A methionine on a helix, with an arginine just before it, marks the site we are looking at today. The target is an ADF-H domain-containing protein from the fungal group Eurotiomycetidae, and the binder is an antibody Fv.

Here is the target: MLTPSSTRLIPGYTHSPPETKEQLRKFRLTTSRAKDAQARIYIIDAKNQEIRAQDDEVYTNMEDLADDLPESSPRFILLSHPLTLGDGRVSVPYVMLYYMPVNCNPSQRMMYAGAVELMRNTAEVNRVIEVHEDEDIISIKSQLGGTD

And here is our starting design: VH: DVQLQESGPSLVKPSQTLSLTCSVTGDSSGIKIWSWIRKFPGNRLEYMGYVELGGYLNYNPSLKSRISITRDTSKNQYYLDLNSVTTEDTATYYCANLLFGYWGQGTLVTVSA VL: DIVLTQSPATLSVTPGNSVSLSCRASQSVSNYLHWYQQKSHESPRLLIKAASTLVSGIPSRFSGSGSGTDFTLSINSVETEDFGMYFCQQDNSQLITFGGGTKLEIK

A model of the two together, with the target as the first chain:
Amino acid sequence: MLTPSSTRLIPGYTHSPPETKEQLRKFRLTTSRAKDAQARIYIIDAKNQEIRAQDDEVYTNMEDLADDLPESSPRFILLSHPLTLGDGRVSVPYVMLYYMPVNCNPSQRMMYAGAVELMRNTAEVNRVIEVHEDEDIISIKSQLGGTD
Amino acid sequence: DVQLQESGPSLVKPSQTLSLTCSVTGDSSGIKIWSWIRKFPGNRLEYMGYVELGGYLNYNPSLKSRISITRDTSKNQYYLDLNSVTTEDTATYYCANLLFGYWGQGTLVTVSA
Amino acid sequence: DIVLTQSPATLSVTPGNSVSLSCRASQSVSNYLHWYQQKSHESPRLLIKAASTLVSGIPSRFSGSGSGTDFTLSINSVETEDFGMYFCQQDNSQLITFGGGTKLEIK
């Protein structure tokens, strides 16, 4: 027989405020028309237990994005990246980069790993790509199917 | 509701492998990380390791040569193997999710000749 | 390894009085310090996350404070159900560690 000590969940450690959901919806809609890559960084606000944008910055350059990522803290990154495919067609994949640096402590690793599904659903994104270091981000175009 | 249940032998001989199963029932859809912790006589708690659903492992370095944590996601079960046990491995063993503070009831394993 | 030292080892209190339990880390753990209660024959129960965040469903008479190396769990107006062991735990370092515990007992 299972004991009471094994049973009680704390509902929703992390939540998505309505303003974050609306911000993500607007970002997705506006980036579908952009000619350049568009990326935005989201974090877990541990004190308020909620997902929010890190700031208002929208990155159009993967090197600038990589330079601004912390060495030891995770991030969620929403990325719209216009590409030319091998057959010449233009594609604009919309993905989430799950940035989990190798030096992340277990507390932050557990917190972000526990919220990945919530973030994916909140951002309404299907593809999640785990990345660990600057080189993964700078070279993301080839992983998305782009040429050259 | 999520419930965790440890199962396995209560008595293991020295030099053998201690093998335990953590069975998870209830709604675990948002829970990706499962840990093993043990409590020695005298109330000392020791973190042993955790596994993420995707396969990432973190082990206590003092156990790294002897420990293996694995999973069977189709059964929603998580396993602990601790090789080459001695009487100093006698403890109550818990599986847990440390982020949400969910712990199983614990199972006492005695290592004795 | 980060060593967590809890004091006192045993604390005797009359119900209705308030107490504070200390946890001291051998090096900074920022706010990545958590508090558990464990009663006899039960599993640990998470009380406080991240030094000061009260876990949902835990009575408000429990509170946590501190950062870095010095942390305190406070129980305002202890009730008879509060007696048992209390442990701190850190997950700032790659090796997760627990304190040695404080036994809270009736005076």
């Amino acid at each position: 027989m299972l004991t009471p000590s094994s049973t009680r969940l704390i509902p929703g450690y992390t939540h998505s405020p309505p303003e974050t959901k609306e911000q993500l919806r607007k970002f997705r809609l506006t980036t579908s028309r952009a000619k350049d890559a568009q990326a935005r960084i989201y974090i877990i606000d541990a004190k308020n237990q909620e997902i929010r944008a890190q700031d208002d910055e929208v990155y159009t350059n993967m090197e600038d994005l990589a330079d601004d990522l912390p060495e030891s803290s995770p991030r969620f990154i929403l990325l719209s990246h216009p590409l030319t495919l091998g057959d010449g067609r233009v594609s604009v994949p919309y993905v989430m980069l799950y940035y989990m640096p190798v030096n992340c402590n277990p507390s932050q690793r557990m917190m972000y790993a526990g919220a990945v599904e919530l973030m994916r659903n909140t951002a309404e994104v299907n593809r999640v790509i785990e990345v660990h270091e600057d080189e993964d981000i700078i070279s993301i175009k080839s992983q998305l199917g782009g040429t050259d | 509701d999520v419930q965790l249940q440890e199962s396995g032998p209560s008595l293991v001989k020295p030099s053998q492998t201690l093998s335990l199963t953590c069975s998870v029932t209830g709604d675990s859809s948002g829970i990706k990380i499962w840990s093993w912790i043990r409590k020695f006589p005298g109330n000392r708690l020791e973190y042993m390791g955790y596994v993420e659903l995707g396969g990432y492992l973190n082990y206590n370095p003092s156990l790294k040569s002897r420990i293996s944590i694995t999973r069977d996601t189709s059964k929603n079960q998580y396993y602990l193997d601790l090789n080459s046990v001695t009487t100093e491995d006698t403890a109550t063993y818990y599986c847990a999710n440390l982020l949400f503070g969910y712990w199983g009831q614990g199972t006492l394993v005695t290592v004795s000749a | 390894d980060i060593v967590l030292t809890q004091s006192p080892a045993t604390l005797s209190v009359t119900p209705g009085n308030s107490v504070s339990l200390s946890c001291r880390a051998s090096q900074s753990v920022s706010n990545y310090l958590h508090w558990y209660q464990q009663k006899s024959h039960e599993s640990p129960r998470l009380l406080i996350k991240a030094a000061s965040t009260l876990v949902s469903g835990i009575p408000s008479r429990f509170s946590g404070s501190g950062s870095g190396t010095d942390f305190t769990l406070s129980i305002n107006s202890v009730e008879t159900e509060d007696f048992g062991m209390y442990f701190c735990q850190q997950d700032n370092s790659q090796l997760i560690t627990f304190g040695g515990g404080t036994k809270l007992e009736i005076k």

Every structure is computed, and each gain or loss in binding is a prediction model's judgment of that variant's interface, not a measurement.

Binder residues are labelled HC or LC, for heavy or light chain, and numbered sequentially along each chain; unlabelled residues are the target's. At the outset, our methionine, Met110, is surrounded by HC Ile33, HC Tyr50, HC Leu98 and HC Leu99, while the light chain meets Cys104 through Gln108. Each step is compared with the parent sequence, the best design so far.

## Step 1: HC position 52

We begin with HC E52L, which is predicted to bind more tightly. The glutamate in CDR-H2 forms a salt bridge with Arg109. Leucine gives that up, but still lies against the arginine and takes over the Ala113 contact from HC Ile33, while HC Tyr50 gains Pro106. Nonpolar packing seems to be worth more here than the charge pair, and we keep the change.

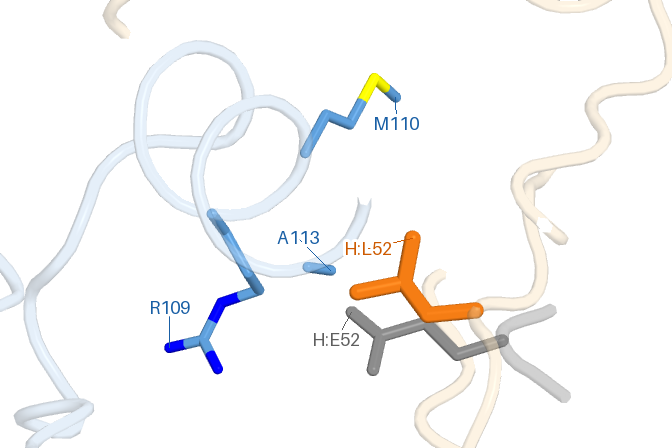
HC E52L, with the old side chain gray, the new one orange, and the target's Arg109, Met110 and Ala113 blue. Dashes in these pictures mark polar contacts in a single prediction; the discussion ignores those that don't recur across predictions.

## Step 2: LC position 93

With LC S93I, the design is predicted to bind much more weakly. Either side chain only grazes Pro106, but the neighbouring LC Gln94 loses its hydrogen bond to the Cys104 backbone, and HC Tyr50 leaves Pro106. Perhaps the branched isoleucine disturbs CDR-L3.

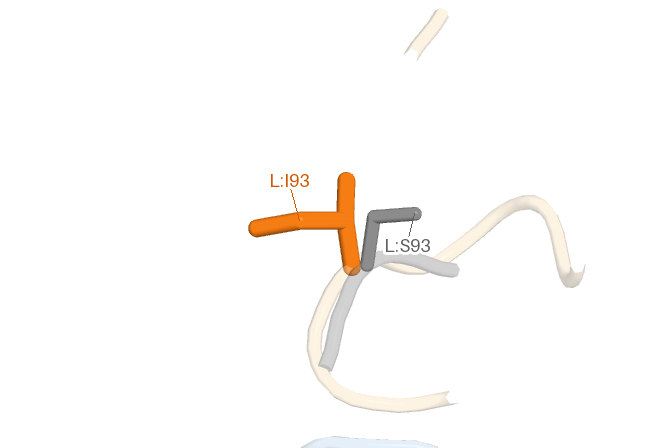
LC S93I, with no target residue near enough to draw.

## Step 3: HC positions 33 and 52

HC I33L+L52I is predicted to bind more weakly. HC position 33 keeps its contact with Met110, but isoleucine at HC 52 misses Ala113, and HC Tyr50 trades Pro106 for Arg109. These swaps only move a branch point, so shape apparently matters, though we cannot say at which position.

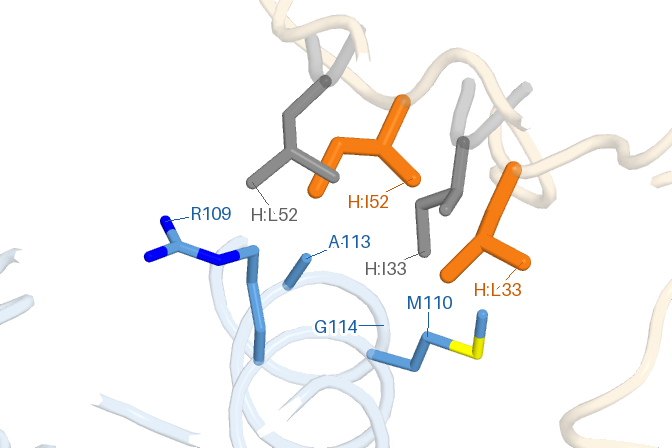
HC I33L+L52I beside Arg109, Met110, Ala113 and Gly114.

## Step 4: HC positions 29 and 52

For HC S29I+L52V, predicted binding is about the same. The shorter valine loses Arg109 and only brushes Ala113, while HC Tyr50 picks up Arg109. HC position 29, previously without a steady partner, now just reaches Glu117. Small gains may offset the losses; the parent sequence stands.

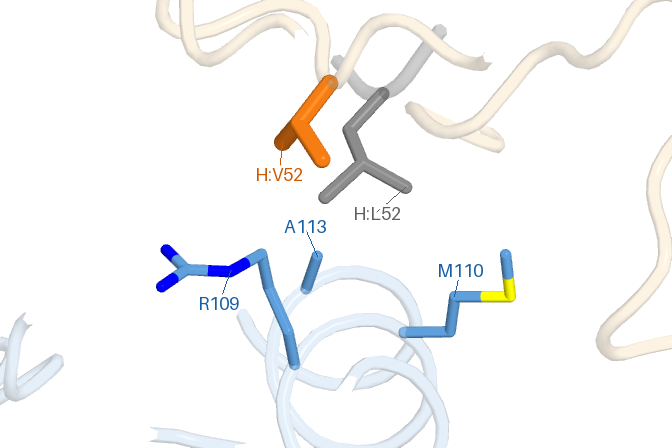
HC L52V with Arg109, Met110 and Ala113.

## Step 5: LC positions 53 and 96

Next comes LC T53R+I96Y, predicted to bind far more weakly. In the parent sequence, LC Thr53 skims Gln49 and LC Ile96 rests on Pro106. The variant cannot be placed reliably, so we have no new contacts to read. Tyrosine might crowd the proline, but the arginine could also be responsible.

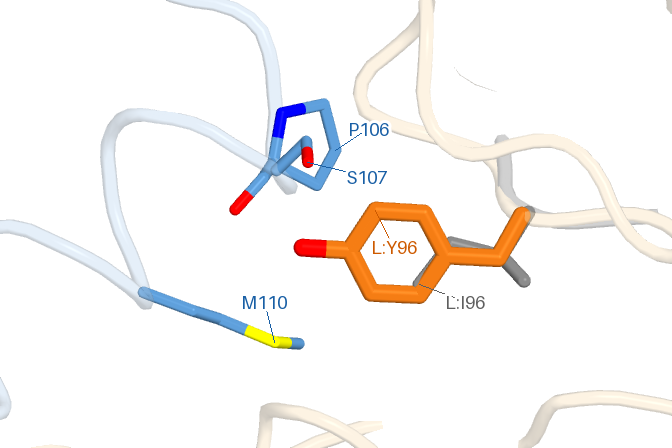
LC I96Y laid onto the earlier design's pose, near Pro106, Ser107 and Met110.

## Step 6: HC positions 50 and 99

HC Y50E+L99F is also predicted to bind much more weakly. Both original residues flank Met110, with HC Tyr50 also touching Pro106 and HC Leu99 touching Met111. No trustworthy complex emerges for the variant. A charge beside the methionine or a bulkier ring could each spoil this nonpolar cluster.

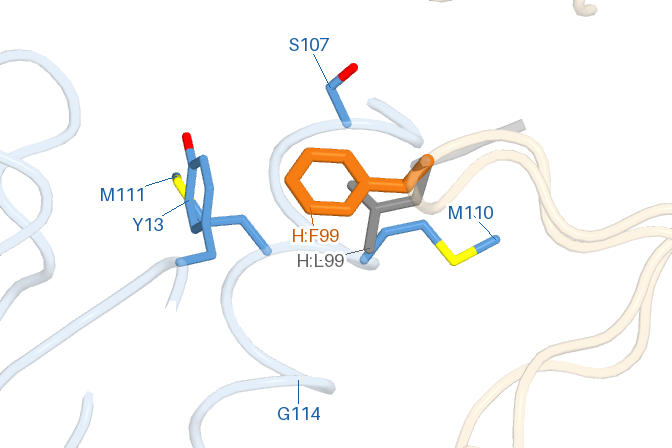
HC L99F among Tyr13, Ser107, Met110, Met111 and Gly114.

## Step 7: HC position 31 and LC position 32

Make HC I31L + LC Y32R, and predicted binding falls steeply. Beforehand, HC Ile31 sits against Tyr13, and LC Tyr32 spans Asn105, Ser107 and Gln108. Afterwards, the binder's placement is uncertain. A flexible, charged arginine may be a poor substitute for that broad ring, though it is not tested alone.

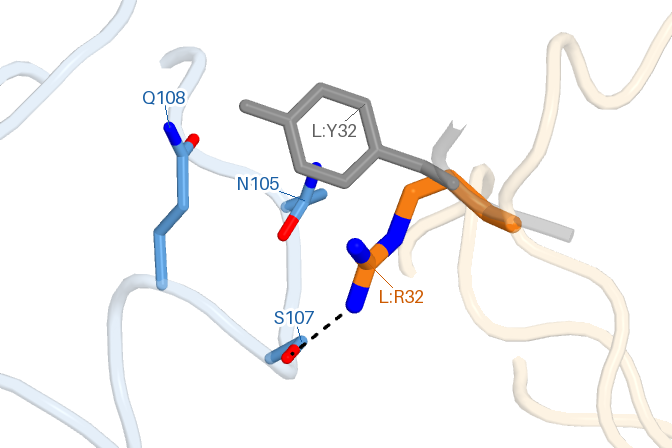
LC Y32R next to Asn105, Ser107 and Gln108.

## Step 8: HC position 31 and LC position 92

The pair HC I31V + LC N92K is predicted to bind far more weakly. Valine, one carbon shorter, loses Tyr13. Lysine stays marginally in touch with Asn105 but lacks the hydrogen bond that the asparagine's amide makes. Either loss could account for the result.

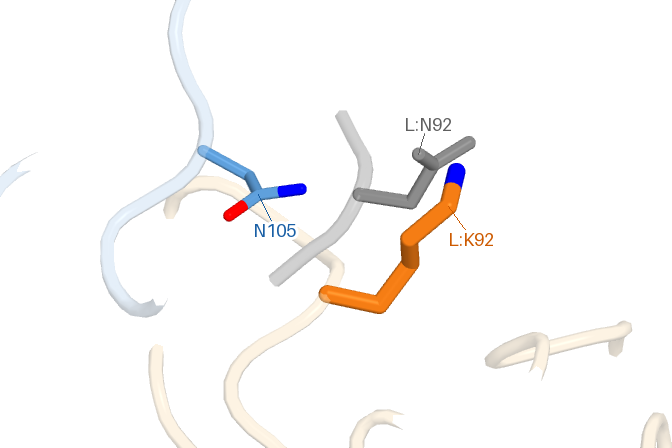
LC N92K beside Asn105.

## Step 9: LC position 93

LC S93G is predicted to bind more weakly. The faint contact with Pro106 persists, yet HC Tyr50 moves from Pro106 to Arg109 and HC Leu99 lets go of Met110. Since both a larger and a smaller residue fare worse, serine may help set the shape of this loop.

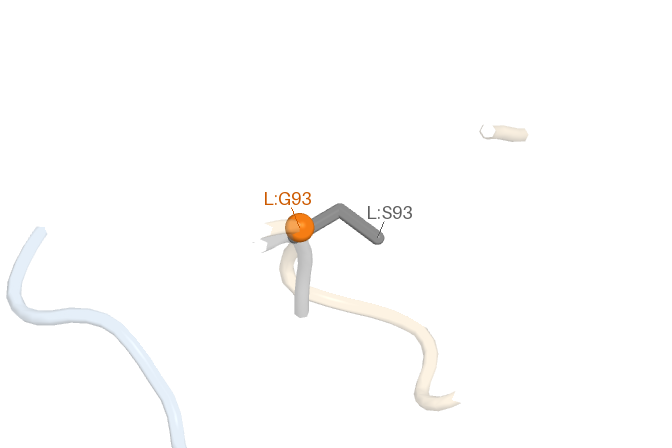
LC S93G, with the old binder laid onto the new pose and no target residue close enough to show.

## Step 10: HC position 35 and LC position 32

With HC S35Y + LC Y32A, the prediction is for much weaker binding. Alanine removes the ring that covers Asn105, Ser107 and Gln108, while a large tyrosine replaces a serine at the edge of Met110. Lost packing and crowding are both plausible, and there is no dependable structure to separate them.

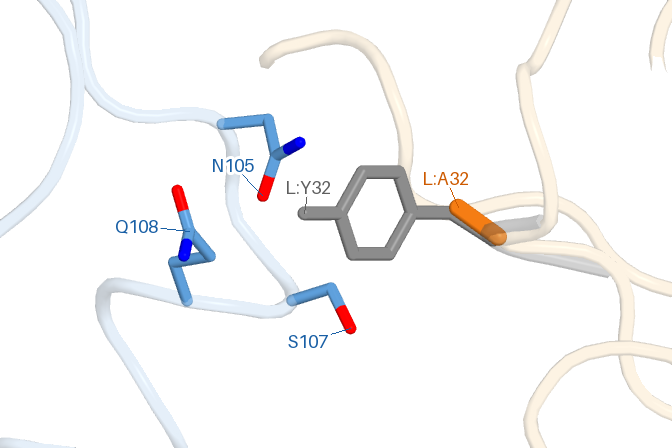
LC Y32A superimposed on the earlier design's pose, with Asn105, Ser107 and Gln108.

## Step 11: HC position 33 and LC position 94

HC I33W + LC Q94M is predicted to bind much more weakly. Tryptophan keeps Met110 and adds Gly114, but the binder shifts and HC Leu98 loses Met110. Methionine at LC 94 gives up the hydrogen bond to the Cys104 backbone for a glancing touch on Pro106. The extra bulk, the missing bond or both may be at fault.

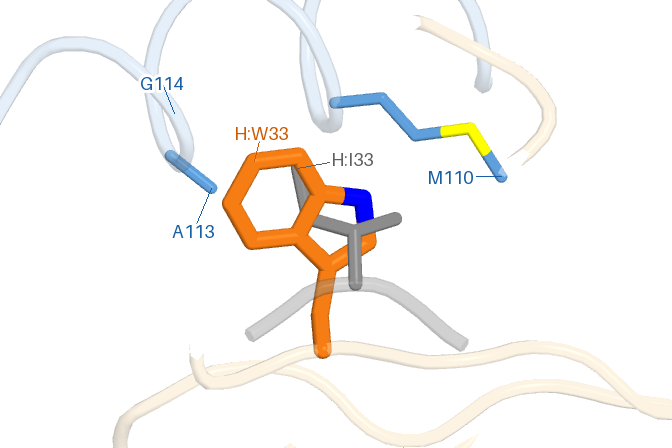
HC I33W against Met110, Ala113 and Gly114.

## Step 12: HC position 100 and LC position 55

Now take HC F100G + LC V55I, which is predicted to bind more tightly. The CDR-H3 phenylalanine lies on Gly12 and Tyr13, whereas glycine hardly reaches Pro11 and Gly12. The binder shifts, and LC Ile55 settles against Pro11, where valine has no steady contact. Removing the ring may let the target's N-terminal loop approach CDR-L2. Both changes enter the parent sequence, with the credit undivided.

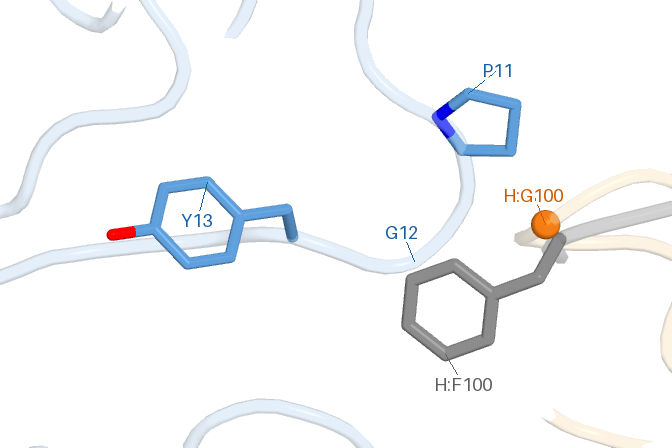
HC F100G alongside Pro11, Gly12 and Tyr13.

## Step 13: HC position 32

HC K32E leaves predicted binding essentially unchanged. Lysine forms a salt bridge with Glu117, and glutamate makes no lasting contact at all. That bridge apparently contributes little, as is common for charge pairs exposed to water. We stay with lysine.

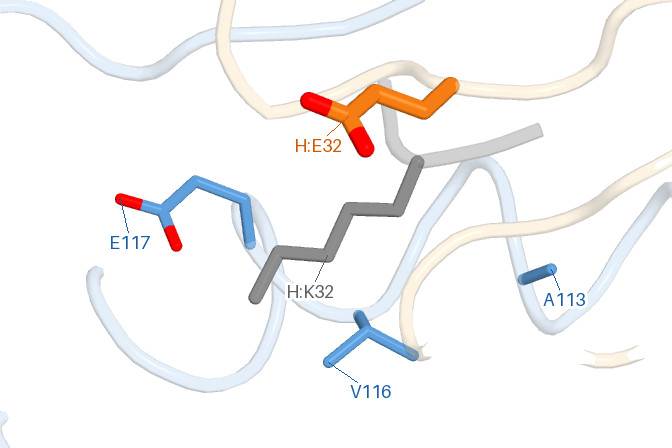
HC K32E near Ala113, Val116 and Glu117.

## Step 14: HC positions 30 and 33

The design with HC G30M+I33S is predicted to bind more tightly. HC position 30 has no steady contact before or after, and serine at HC 33 withdraws almost entirely from Met110. The gains lie elsewhere: HC Lys32 meets Ala113, HC Leu52 reaches Met110, and HC Leu99 forms a backbone-to-backbone hydrogen bond with Gly12. The smaller residue may let its neighbours close in, although the two changes are not separated. We carry both forward.

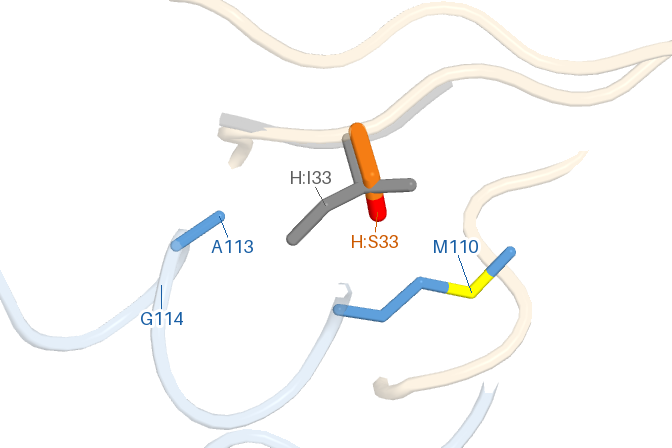
HC I33S with Met110, Ala113 and Gly114.

## Step 15: LC position 54

LC L54E is predicted to bind about as tightly as the parent sequence. Glutamate preserves leucine's contact with Arg8 and its backbone hydrogen bond with Leu9, and adds a salt bridge to Arg8. Meanwhile LC Ser56 slips off Ile10, possibly cancelling any benefit. Leucine stays.

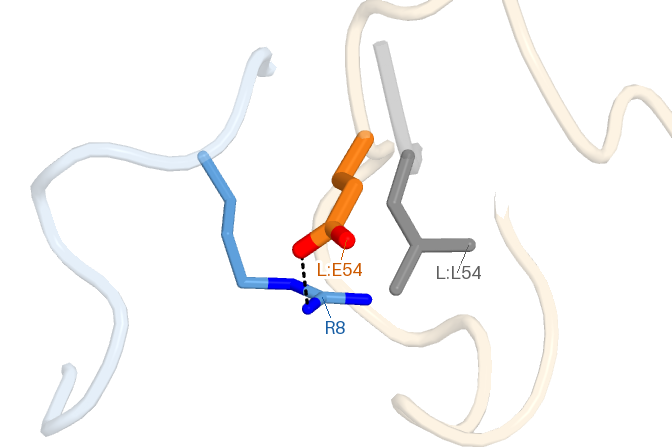
LC L54E beside Arg8.

So the best design carries HC G30M+I33S+E52L+F100G and LC V55I. It is predicted to bind far more tightly than the start, and its interface is modelled with confidence.

Here is its sequence: VH: DVQLQESGPSLVKPSQTLSLTCSVTGDSSMIKSWSWIRKFPGNRLEYMGYVLLGGYLNYNPSLKSRISITRDTSKNQYYLDLNSVTTEDTATYYCANLLGGYWGQGTLVTVSA VL: DIVLTQSPATLSVTPGNSVSLSCRASQSVSNYLHWYQQKSHESPRLLIKAASTLISGIPSRFSGSGSGTDFTLSINSVETEDFGMYFCQQDNSQLITFGGGTKLEIK

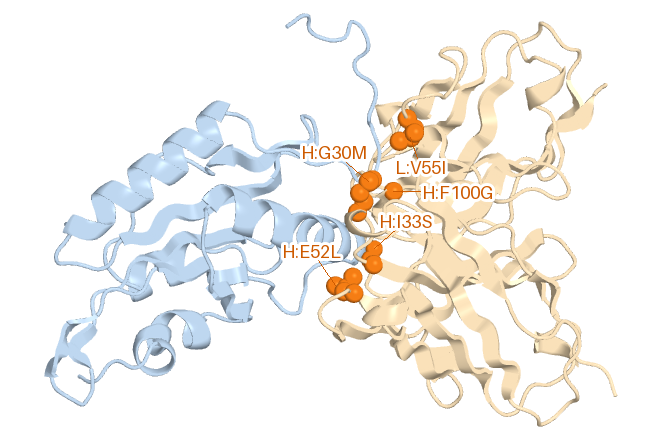
The whole final complex, with the target pale blue, the binder pale orange, and side chains that differ from the start as orange spheres.

What does this target want from a binder? On the helix, the predictions favor nonpolar packing around Met110, supplied by HC Tyr50, HC Leu52, HC Leu98 and HC Leu99, with HC Tyr56 against Arg109. Where the helix begins, they favor keeping the ring of LC Tyr32, the aliphatic LC Ile96 on Pro106, and the amides of LC Asn92 and LC Gln94, which hydrogen-bond to Asn105 and Cys104 with LC Ser93 between them.

Along the N-terminal loop, they favor backbone hydrogen bonds, from LC Leu54 and LC Ser56 to Leu9 and from HC Leu99 to Gly12. Small residues at HC 33 and HC 100 and an isoleucine at LC 55 suit this arrangement, though that evidence comes from paired changes.

With the same caution, the predictions argue against large new rings or a negative charge near Met110, and against stripping the light chain of its contacting tyrosine or amides. And none of the three salt bridges we see made or broken offers a clear predicted advantage, so look first to close packing and hydrogen bonds.